Engineer: The target is the thiamine-phosphate synthase ThiN domain-containing protein from Nitrososphaerota incertae sedis, possibly one domain of it: MMGLRHLRRPGLGRRGMSRSEAPWFGASRHVANAVLTAMKFDPRIRSAMNLRYDKRLIEAAEKLGWTVSFYDRREEPEEIKRLEGRTVPWGIEVAVRRVGGRVPDLVYHLGDWGKEPMTLVFGRDSMDVVDKVRRLVAEASR

The starting antibody Fv, its heavy (HC) and light (LC) chains each numbered sequentially, is: VH: EVQLQQSGPELVKPGASVKVSCKASGYTFTDDDIYWVKQNHGESLEWIAYIFPRIDLTFYNQKFQGKATVTLDKSSSTAFMHLNSLTSEDSAVYYCARKSGKHFFWGQGTLVTVSA VL: QAVVTQESALTTSPGETVTLTCRSSTGAGAALQFANWVQEKPDHLFSGLIGVYSSRAPGVPARFSGSLTGDKAVLTITGAQTEDEAIYFCALQLGNQLVFGGGTKLTVL

Backbone model:
Amino acid sequence: MMGLRHLRRPGLGRRGMSRSEAPWFGASRHVANAVLTAMKFDPRIRSAMNLRYDKRLIEAAEKLGWTVSFYDRREEPEEIKRLEGRTVPWGIEVAVRRVGGRVPDLVYHLGDWGKEPMTLVFGRDSMDVVDKVRRLVAEASR
Amino acid sequence: EVQLQQSGPELVKPGASVKVSCKASGYTFTDDDIYWVKQNHGESLEWIAYIFPRIDLTFYNQKFQGKATVTLDKSSSTAFMHLNSLTSEDSAVYYCARKSGKHFFWGQGTLVTVSA
Amino acid sequence: QAVVTQESALTTSPGETVTLTCRSSTGAGAALQFANWVQEKPDHLFSGLIGVYSSRAPGVPARFSGSLTGDKAVLTITGAQTEDEAIYFCALQLGNQLVFGGGTKLTVL
Repeated sequence: MMGLRHLRRPGLGRRGMSRSEAPWFGASRHVANAVLTAMKFDPRIRSAMNLRYDKRLIEAAEKLGWTVSFYDRREEPEEIKRLEGRTVPWGIEVAVRRVGGRVPDLVYHLGDWGKEPMTLVFGRDSMDVVDKVRRLVAEASR
Repeated sequence: EVQLQQSGPELVKPGASVKVSCKASGYTFTDDDIYWVKQNHGESLEWIAYIFPRIDLTFYNQKFQGKATVTLDKSSSTAFMHLNSLTSEDSAVYYCARKSGKHFFWGQGTLVTVSA
Repeated sequence: QAVVTQESALTTSPGETVTLTCRSSTGAGAALQFANWVQEKPDHLFSGLIGVYSSRAPGVPARFSGSLTGDKAVLTITGAQTEDEAIYFCALQLGNQLVFGGGTKLTVL
């Protein structure tokens, strides 16, 4: 993922980007689960990238005319919250339904105590996602 | 119990500005989302804006862009809505509401009357 | 432009069960899972009743319940009382927009 470092502005830091292509079990699992969930609604969506939350990315996505959606873990059913690995699939389904069943370009969440908000950019393949993230970061940097 | 206290009624002239306050007590204010709502003549409700304070994100209804500006002072647990360039169409009752977890808690409303 | 639709008025009697509905013009099941029900009583007194389509707010009487049926969010008042005479609004989060229905005036005779 050498190209992803070039897509981030100074100050966004490297931690704002997921290492989805790295063999890091936790990070890969979350992104993979998000993509698998999104594919239920649009099988053409086969890739995603987790970015460090920055409100400028959300604002940039809106300016670009992207479909932007979110989920709120405070609304997560307790039975799902207790199950390991179920929050991201639940959250992506909520985000998709909130925009009428379309897979959004960008999904964020409203945060939780002690946890950094996650920002997911979806695309058709890894090249599409990298190109989208590059455009997003360029707009956020203006 | 969550309690929301809004500032008192305002009678203002066209072209003026008004700032409505909404003070929360009895709970941690910084976790709750803040919503602003307009009610025309005791009829329909229109969403104006909301703030997600945990991620420092604010959204406006396009209809109120340029008209309303919402802010939050976390240290005083007080949210504010500023309305500028007032006209008679802005005469309404304005509410703040706080979303705590799954539920909304409403302020008592602030009557704004714009009279020439 | 998304529209949230509710009955304009309903009449019931004390002790009867009444149902109020809420639907979105942008498609079945969209954001209905997060429907909020709000009660307006005289003198602009607003109270949140139901969140996340079915979660009763603290202090709300058990006769108020929320559910989903097909393409609608439903508020049910089981055993209506005279103090339930009010206007009931449904609100949906549609994308990043919060959209209110026109409200249902419930009369209890």

Analyst: Every structure and binding effect here is computed, not measured.

Engineer: In round one, is HC p.Ile55Ala/p.Lys102Pro with LC p.Ala30Lys a stronger or weaker binder than the starting design?

Analyst: Weaker, by prediction. HC Ala55 keeps isoleucine's contacts with target Tyr53 but cannot reach Tyr108, Leu110 or Pro117, and HC Pro102 only grazes target Glu75. LC Lys30 gains packing against target Arg97 and Gly101, while the salt bridge to target Arg74 shifts from HC Asp33 to HC Asp32. Lost hydrophobic packing is a plausible cost.

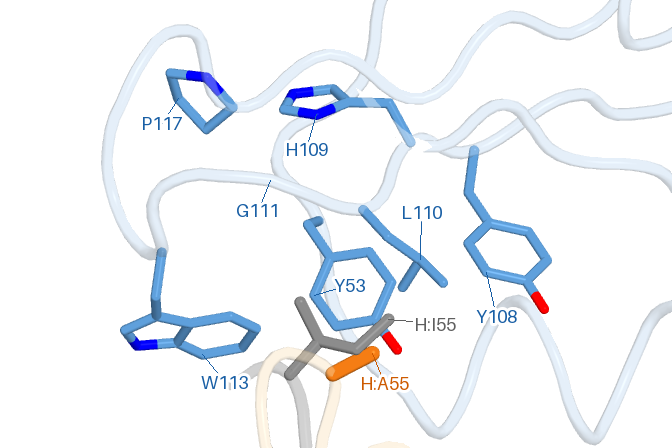
HC p.Ile55Ala near target Tyr53, Tyr108, Leu110 and Pro117, with the old side chain gray, the new one orange and target residues blue. Each close-up shows one of several predicted models, with close polar atoms joined by dashes; a bond that most other predictions lack is treated as absent in the text.

Engineer: If LC p.Gln33Asp/p.Gln93Glu/p.Asn96Phe were made, would you call the result stronger or weaker?

Analyst: Much weaker in the prediction, with no reliable placement on the target. Originally, LC Gln33 hydrogen-bonds to target Arg97, LC Gln93 lies against target Phe70 and Arg98, and LC Asn96 hydrogen-bonds to target Glu62 and Tyr108. Phenylalanine cannot make those bonds, but the blame can't be assigned.

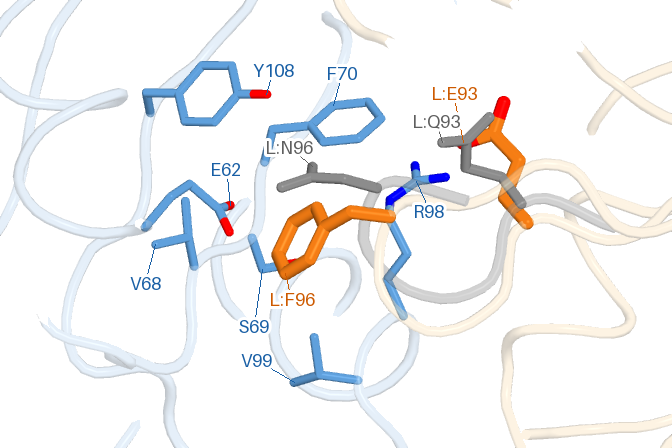
LC p.Asn96Phe/p.Gln93Glu, overlaid on the earlier pose, near target Glu62, Phe70, Arg98 and Tyr108.

Engineer: True or false: HC p.Arg54Gln weakens binding.

Analyst: False, predicted binding strengthens, and this becomes the running best. HC Arg54 sits close to target Arg74, positive against positive. Glutamine keeps the hydrogen bond to target Gly111's backbone and trades the Asp112 contacts for packing on Trp113. Relief of repulsion probably explains the gain.

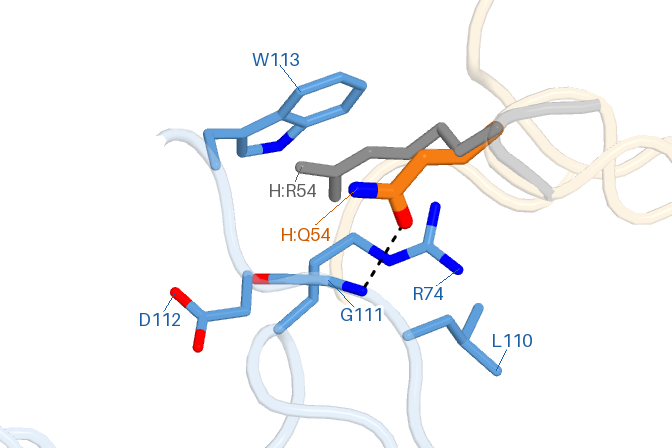
HC p.Arg54Gln beside target Arg74, Gly111, Asp112 and Trp113.

Engineer: What does HC p.Phe52Asp/p.Ile55Tyr/p.Leu57Phe do to affinity?

Analyst: It lowers predicted affinity sharply, leaving no trustworthy pose. These CDR-H2 residues normally cover a largely hydrophobic target patch of Tyr53, Ile58, Phe70, Tyr108 and Leu110. Aspartate may bury a charge there, and the larger rings may crowd it.

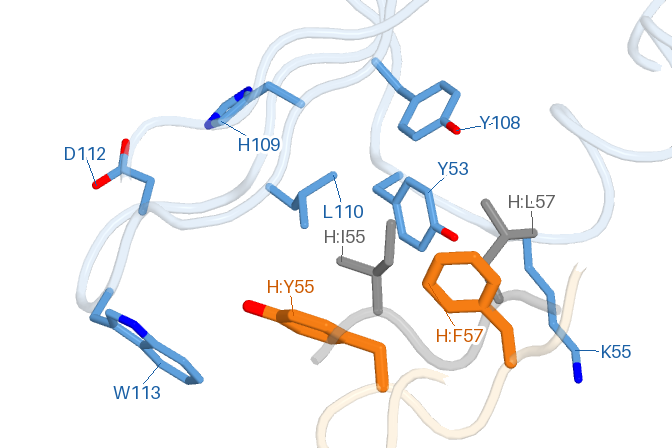
HC p.Ile55Tyr/p.Leu57Phe, superimposed on the earlier pose, near target Tyr53, Lys55, Tyr108 and Leu110.

Engineer: Is HC p.Phe52Gln/p.Lys102Arg with LC p.Gly29Gln stronger or weaker than the running best?

Analyst: Far weaker, as modelled. HC Gln52 hydrogen-bonds to target Tyr108 but gives up phenylalanine's packing on Phe70. LC Gln93 also leaves that target ring, and HC Phe59 and LC Asn96 lose target Tyr108. HC Arg102 bonds to target Glu75's backbone, while LC position 29 stays out of steady contact. Uncovering target Phe70 may be the cost.

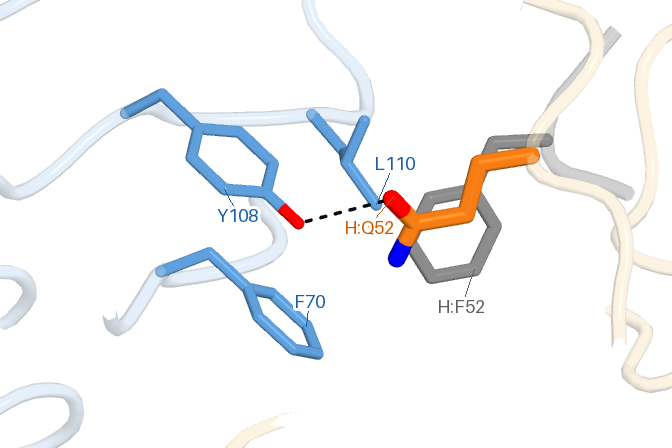
HC p.Phe52Gln with target Phe70, Tyr108 and Leu110.

Engineer: Would you call HC p.Phe59Leu stronger or weaker?

Analyst: Neither; it is predicted to be comparable, and the phenylalanine stays. That ring rests on target Ile58, Glu62 and Tyr108, whereas leucine only brushes Ile58 and Tyr108. This packing apparently contributes little.

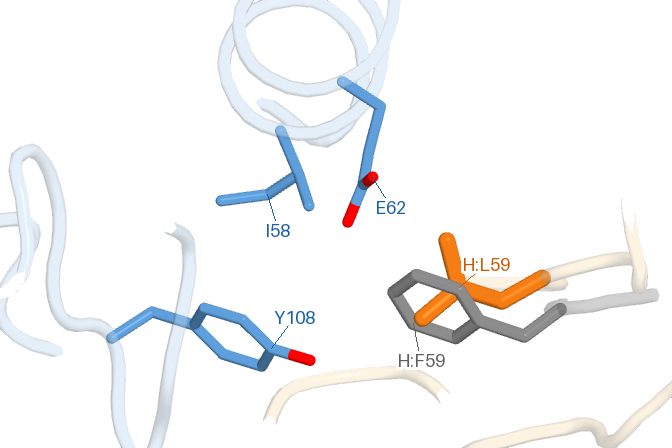
HC p.Phe59Leu near target Ile58, Glu62 and Tyr108.

Engineer: True or false: HC p.Phe52Gln with LC p.Asn96Trp makes a weaker binder.

Analyst: False, it is computed to be stronger, and both substitutions carry forward. LC Trp96 spreads across target Ile58, Glu62, Val68 and Phe70. Its indole can donate a hydrogen bond, and it retains asparagine's bond to target Tyr108, though not to Glu62. HC Gln52 again bonds to target Tyr108, and HC Tyr50 now packs on target Phe70. Glutamine may therefore work when other residues cover that ring, though neither substitution is tested alone.

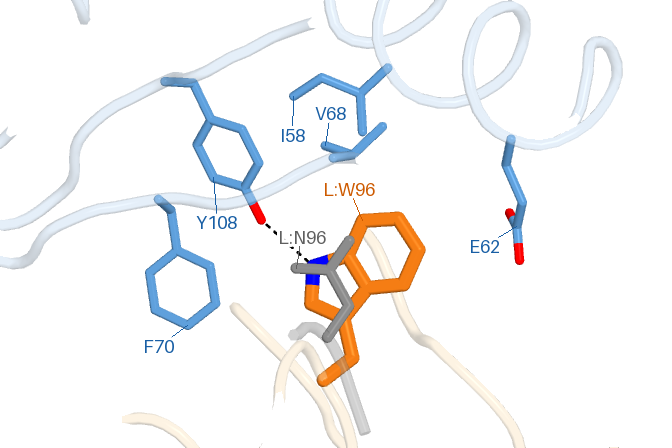
LC p.Asn96Trp among target Ile58, Glu62, Val68, Phe70 and Tyr108.

Engineer: What does HC p.Lys102Arg alone do to affinity?

Analyst: Nothing meaningful; predicted affinity holds steady, so lysine remains. Both long, positive side chains lie against target Glu75, and arginine's added hydrogen bond to its backbone brings no evident benefit. That makes it an unlikely cause of round five's drop.

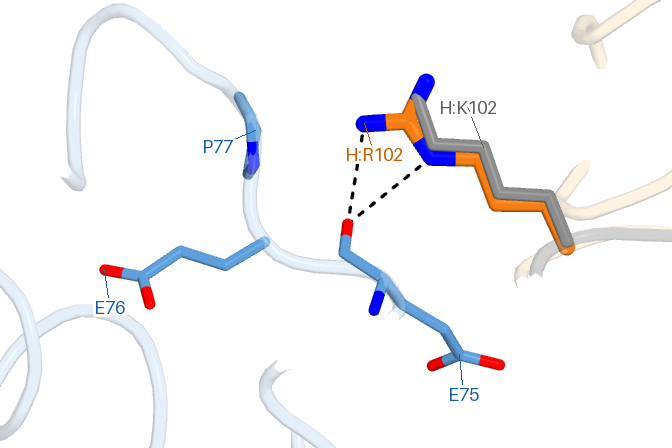
HC p.Lys102Arg beside target Glu75, Glu76 and Pro77.

Engineer: Is HC p.Gly101Lys with LC p.Gly27Thr/p.Leu94Tyr stronger or weaker than the running best?

Analyst: Stronger, by prediction, and it becomes the running best. HC Lys101 packs on target Arg74, which glycine hardly reaches. LC Tyr94 rests on target Val99 as leucine does, and LC position 27 still only skims target Gly100. The unchanged LC Tyr53 gains packing and a hydrogen bond with target Glu75. A closer fit around that target loop may explain the gain, but no single substitution earns the credit.

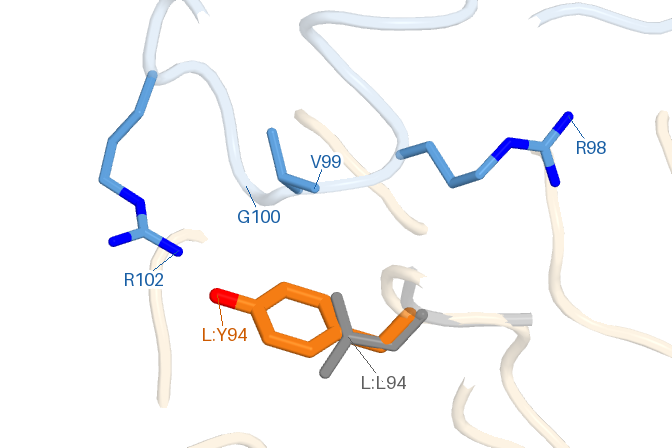
LC p.Leu94Tyr near target Arg98, Val99, Gly100 and Arg102.

Engineer: If HC p.Lys99Glu and LC p.Ala31Gly/p.Tyr53His were made, would the result be stronger or weaker?

Analyst: Much weaker in the model, and no dependable pose emerges. In the running best, HC Lys99 forms a salt bridge with target Glu75, LC Tyr53 bonds to the same glutamate, and LC Ala31 only grazes target Arg97. Reversing the lysine's charge probably turns attraction into repulsion, and the shorter histidine may compound the loss.

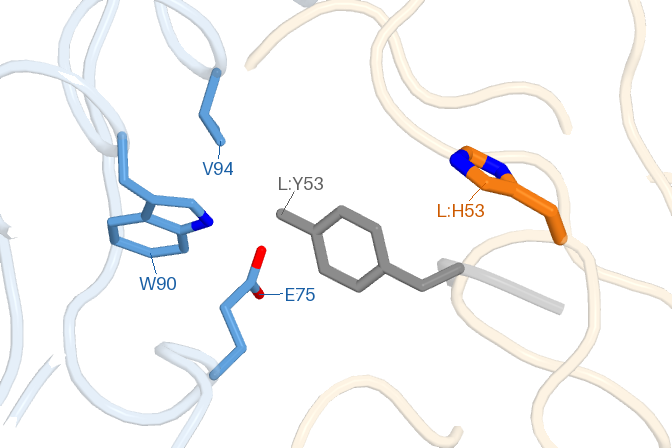
LC p.Tyr53His, placed on the earlier pose, near target Glu75, Trp90 and Val94.

Engineer: True or false: HC p.Asp31Gly/p.Lys102Pro with LC p.Gln93Asn weakens binding.

Analyst: True, predicted binding falls a long way. HC Gly31 preserves the backbone hydrogen bond to target Arg74, and LC position 93 remains marginal to target Arg98. However, HC Pro102 and LC Tyr53 both lose target Glu75. Proline may distort CDR-H3, and removing an aspartate near target Arg74 could also matter.

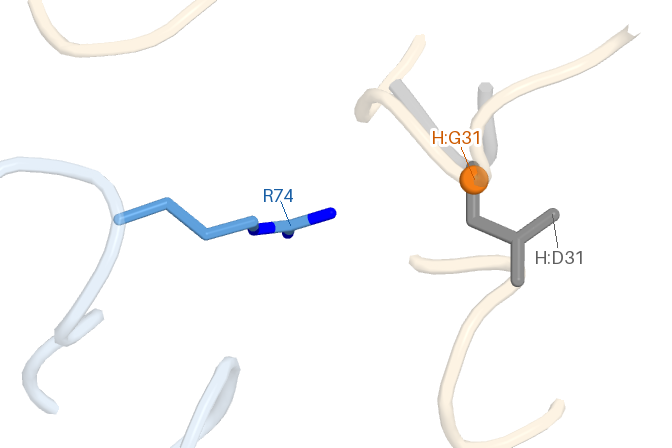
HC p.Asp31Gly beside target Arg74.

Engineer: What does HC p.Asp31Glu/p.Lys101Trp with LC p.Ala31Glu do to affinity?

Analyst: It greatly lowers computed affinity. HC Glu31 keeps the backbone bond to target Arg74, and LC Glu31, like alanine, hardly meets target Arg97. HC Trp101 covers target Glu75 as well as Arg74, but HC Asp33 loses its salt bridge to that arginine and HC Gln54 leaves target Leu110. The bulky ring may disturb its neighbours.

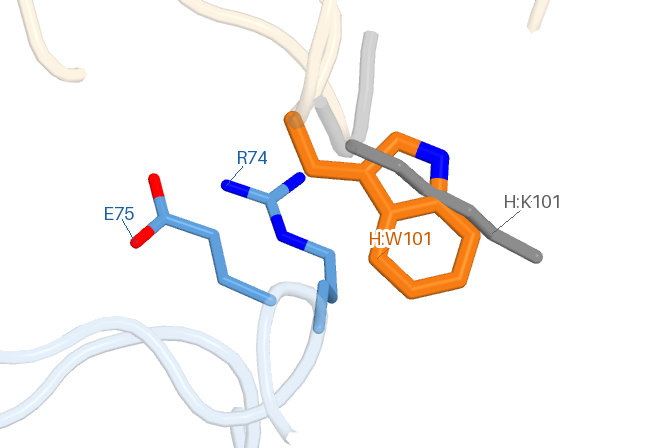
HC p.Lys101Trp beside target Arg74 and Glu75.

Engineer: Is HC p.Asp33Tyr/p.Phe59Trp/p.Lys102Glu stronger or weaker than the running best?

Analyst: Far weaker, the prediction says, despite new contacts. HC Tyr33 packs on target Phe70 and Leu110 and bonds to Asp72, but sacrifices the salt bridge to Arg74. HC Trp59 extends from target Ile58 to Glu62, Val68 and Tyr108, while LC Trp96 loses target Ile58 and HC Tyr50 loses target Phe70. HC Glu102 leaves target Glu75, plausibly repelled. The new rings seem to displace existing packing while favorable charges are lost.

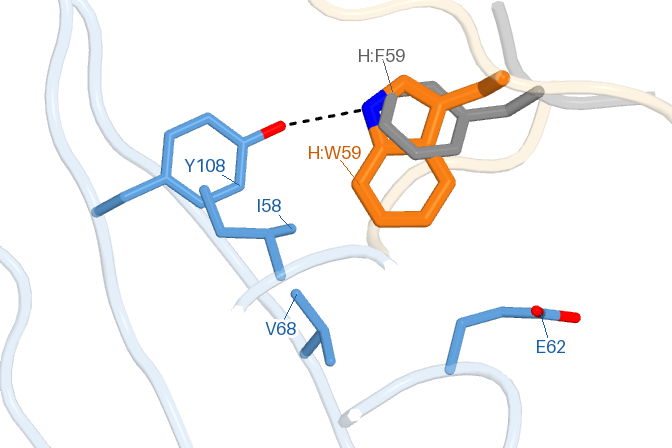
HC p.Phe59Trp among target Ile58, Glu62, Val68 and Tyr108.

Engineer: Would you call HC p.Gln54Thr/p.Lys99Asn stronger or weaker?

Analyst: Much weaker, as predicted. HC Thr54 loses glutamine's hold on target Leu110 and Gly111, and neutral HC Asn99 forfeits the salt bridge to target Glu75. The HC Asp33 bridge to target Arg74 and the LC Tyr53 bond to target Glu75 also disappear. Both replacements may be too short, and a useful charge goes too.

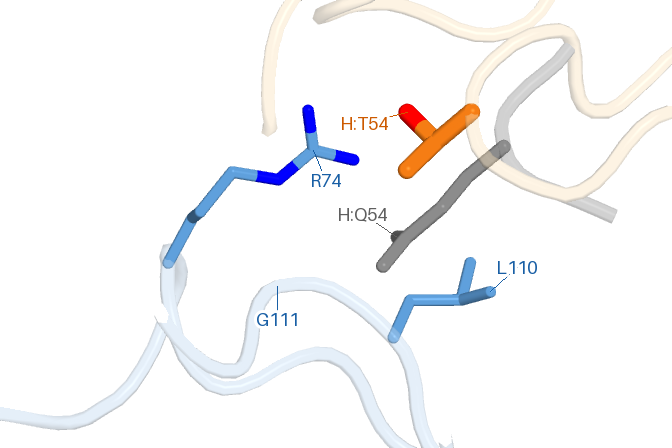
HC p.Gln54Thr near target Arg74, Leu110 and Gly111.

Engineer: Which design comes out best overall?

Analyst: Round nine's, with HC p.Phe52Gln/p.Arg54Gln/p.Gly101Lys and LC p.Gly27Thr/p.Leu94Tyr/p.Asn96Trp. It is predicted to bind far better than the start, with a confidently modelled interface.

Its sequence is: VH: EVQLQQSGPELVKPGASVKVSCKASGYTFTDDDIYWVKQNHGESLEWIAYIQPQIDLTFYNQKFQGKATVTLDKSSSTAFMHLNSLTSEDSAVYYCARKSKKHFFWGQGTLVTVSA VL: QAVVTQESALTTSPGETVTLTCRSSTTAGAALQFANWVQEKPDHLFSGLIGVYSSRAPGVPARFSGSLTGDKAVLTITGAQTEDEAIYFCALQYGWQLVFGGGTKLTVL

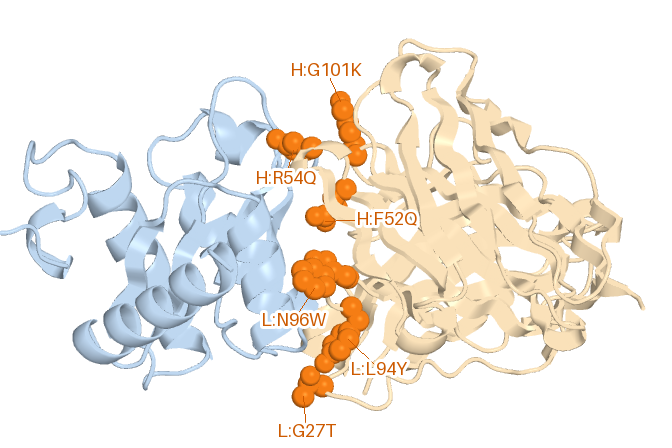
The final complex, with the target pale blue, the binder pale orange and side chains that differ from the start as orange spheres.

Engineer: What does this target want from a binder?

Analyst: On the target patch around Ile58, Phe70, Tyr108 and Leu110, the predictions favor hydrophobic cover from HC Tyr50, HC Ile55, HC Leu57 and LC Trp96. HC Gln52 supplies a hydrogen bond there when paired with that tryptophan, and HC position 59 tolerates leucine in the background tested.

At the target's Arg74 and Glu75 loop, they favor matched charges: HC Asp33 for the arginine and HC Lys99 for the glutamate, supported by LC Tyr53 and lysine or arginine at HC position 102. HC position 54 suits a neutral, polar side chain long enough to reach target Gly111, the only gain traced to a single substitution.

They disfavor arginine at HC position 54. Less certainly, since these changes come in combinations, they argue against acidic residues facing target Glu75, proline at HC position 102, trimming HC Ile55, and extra rings that displace established contacts.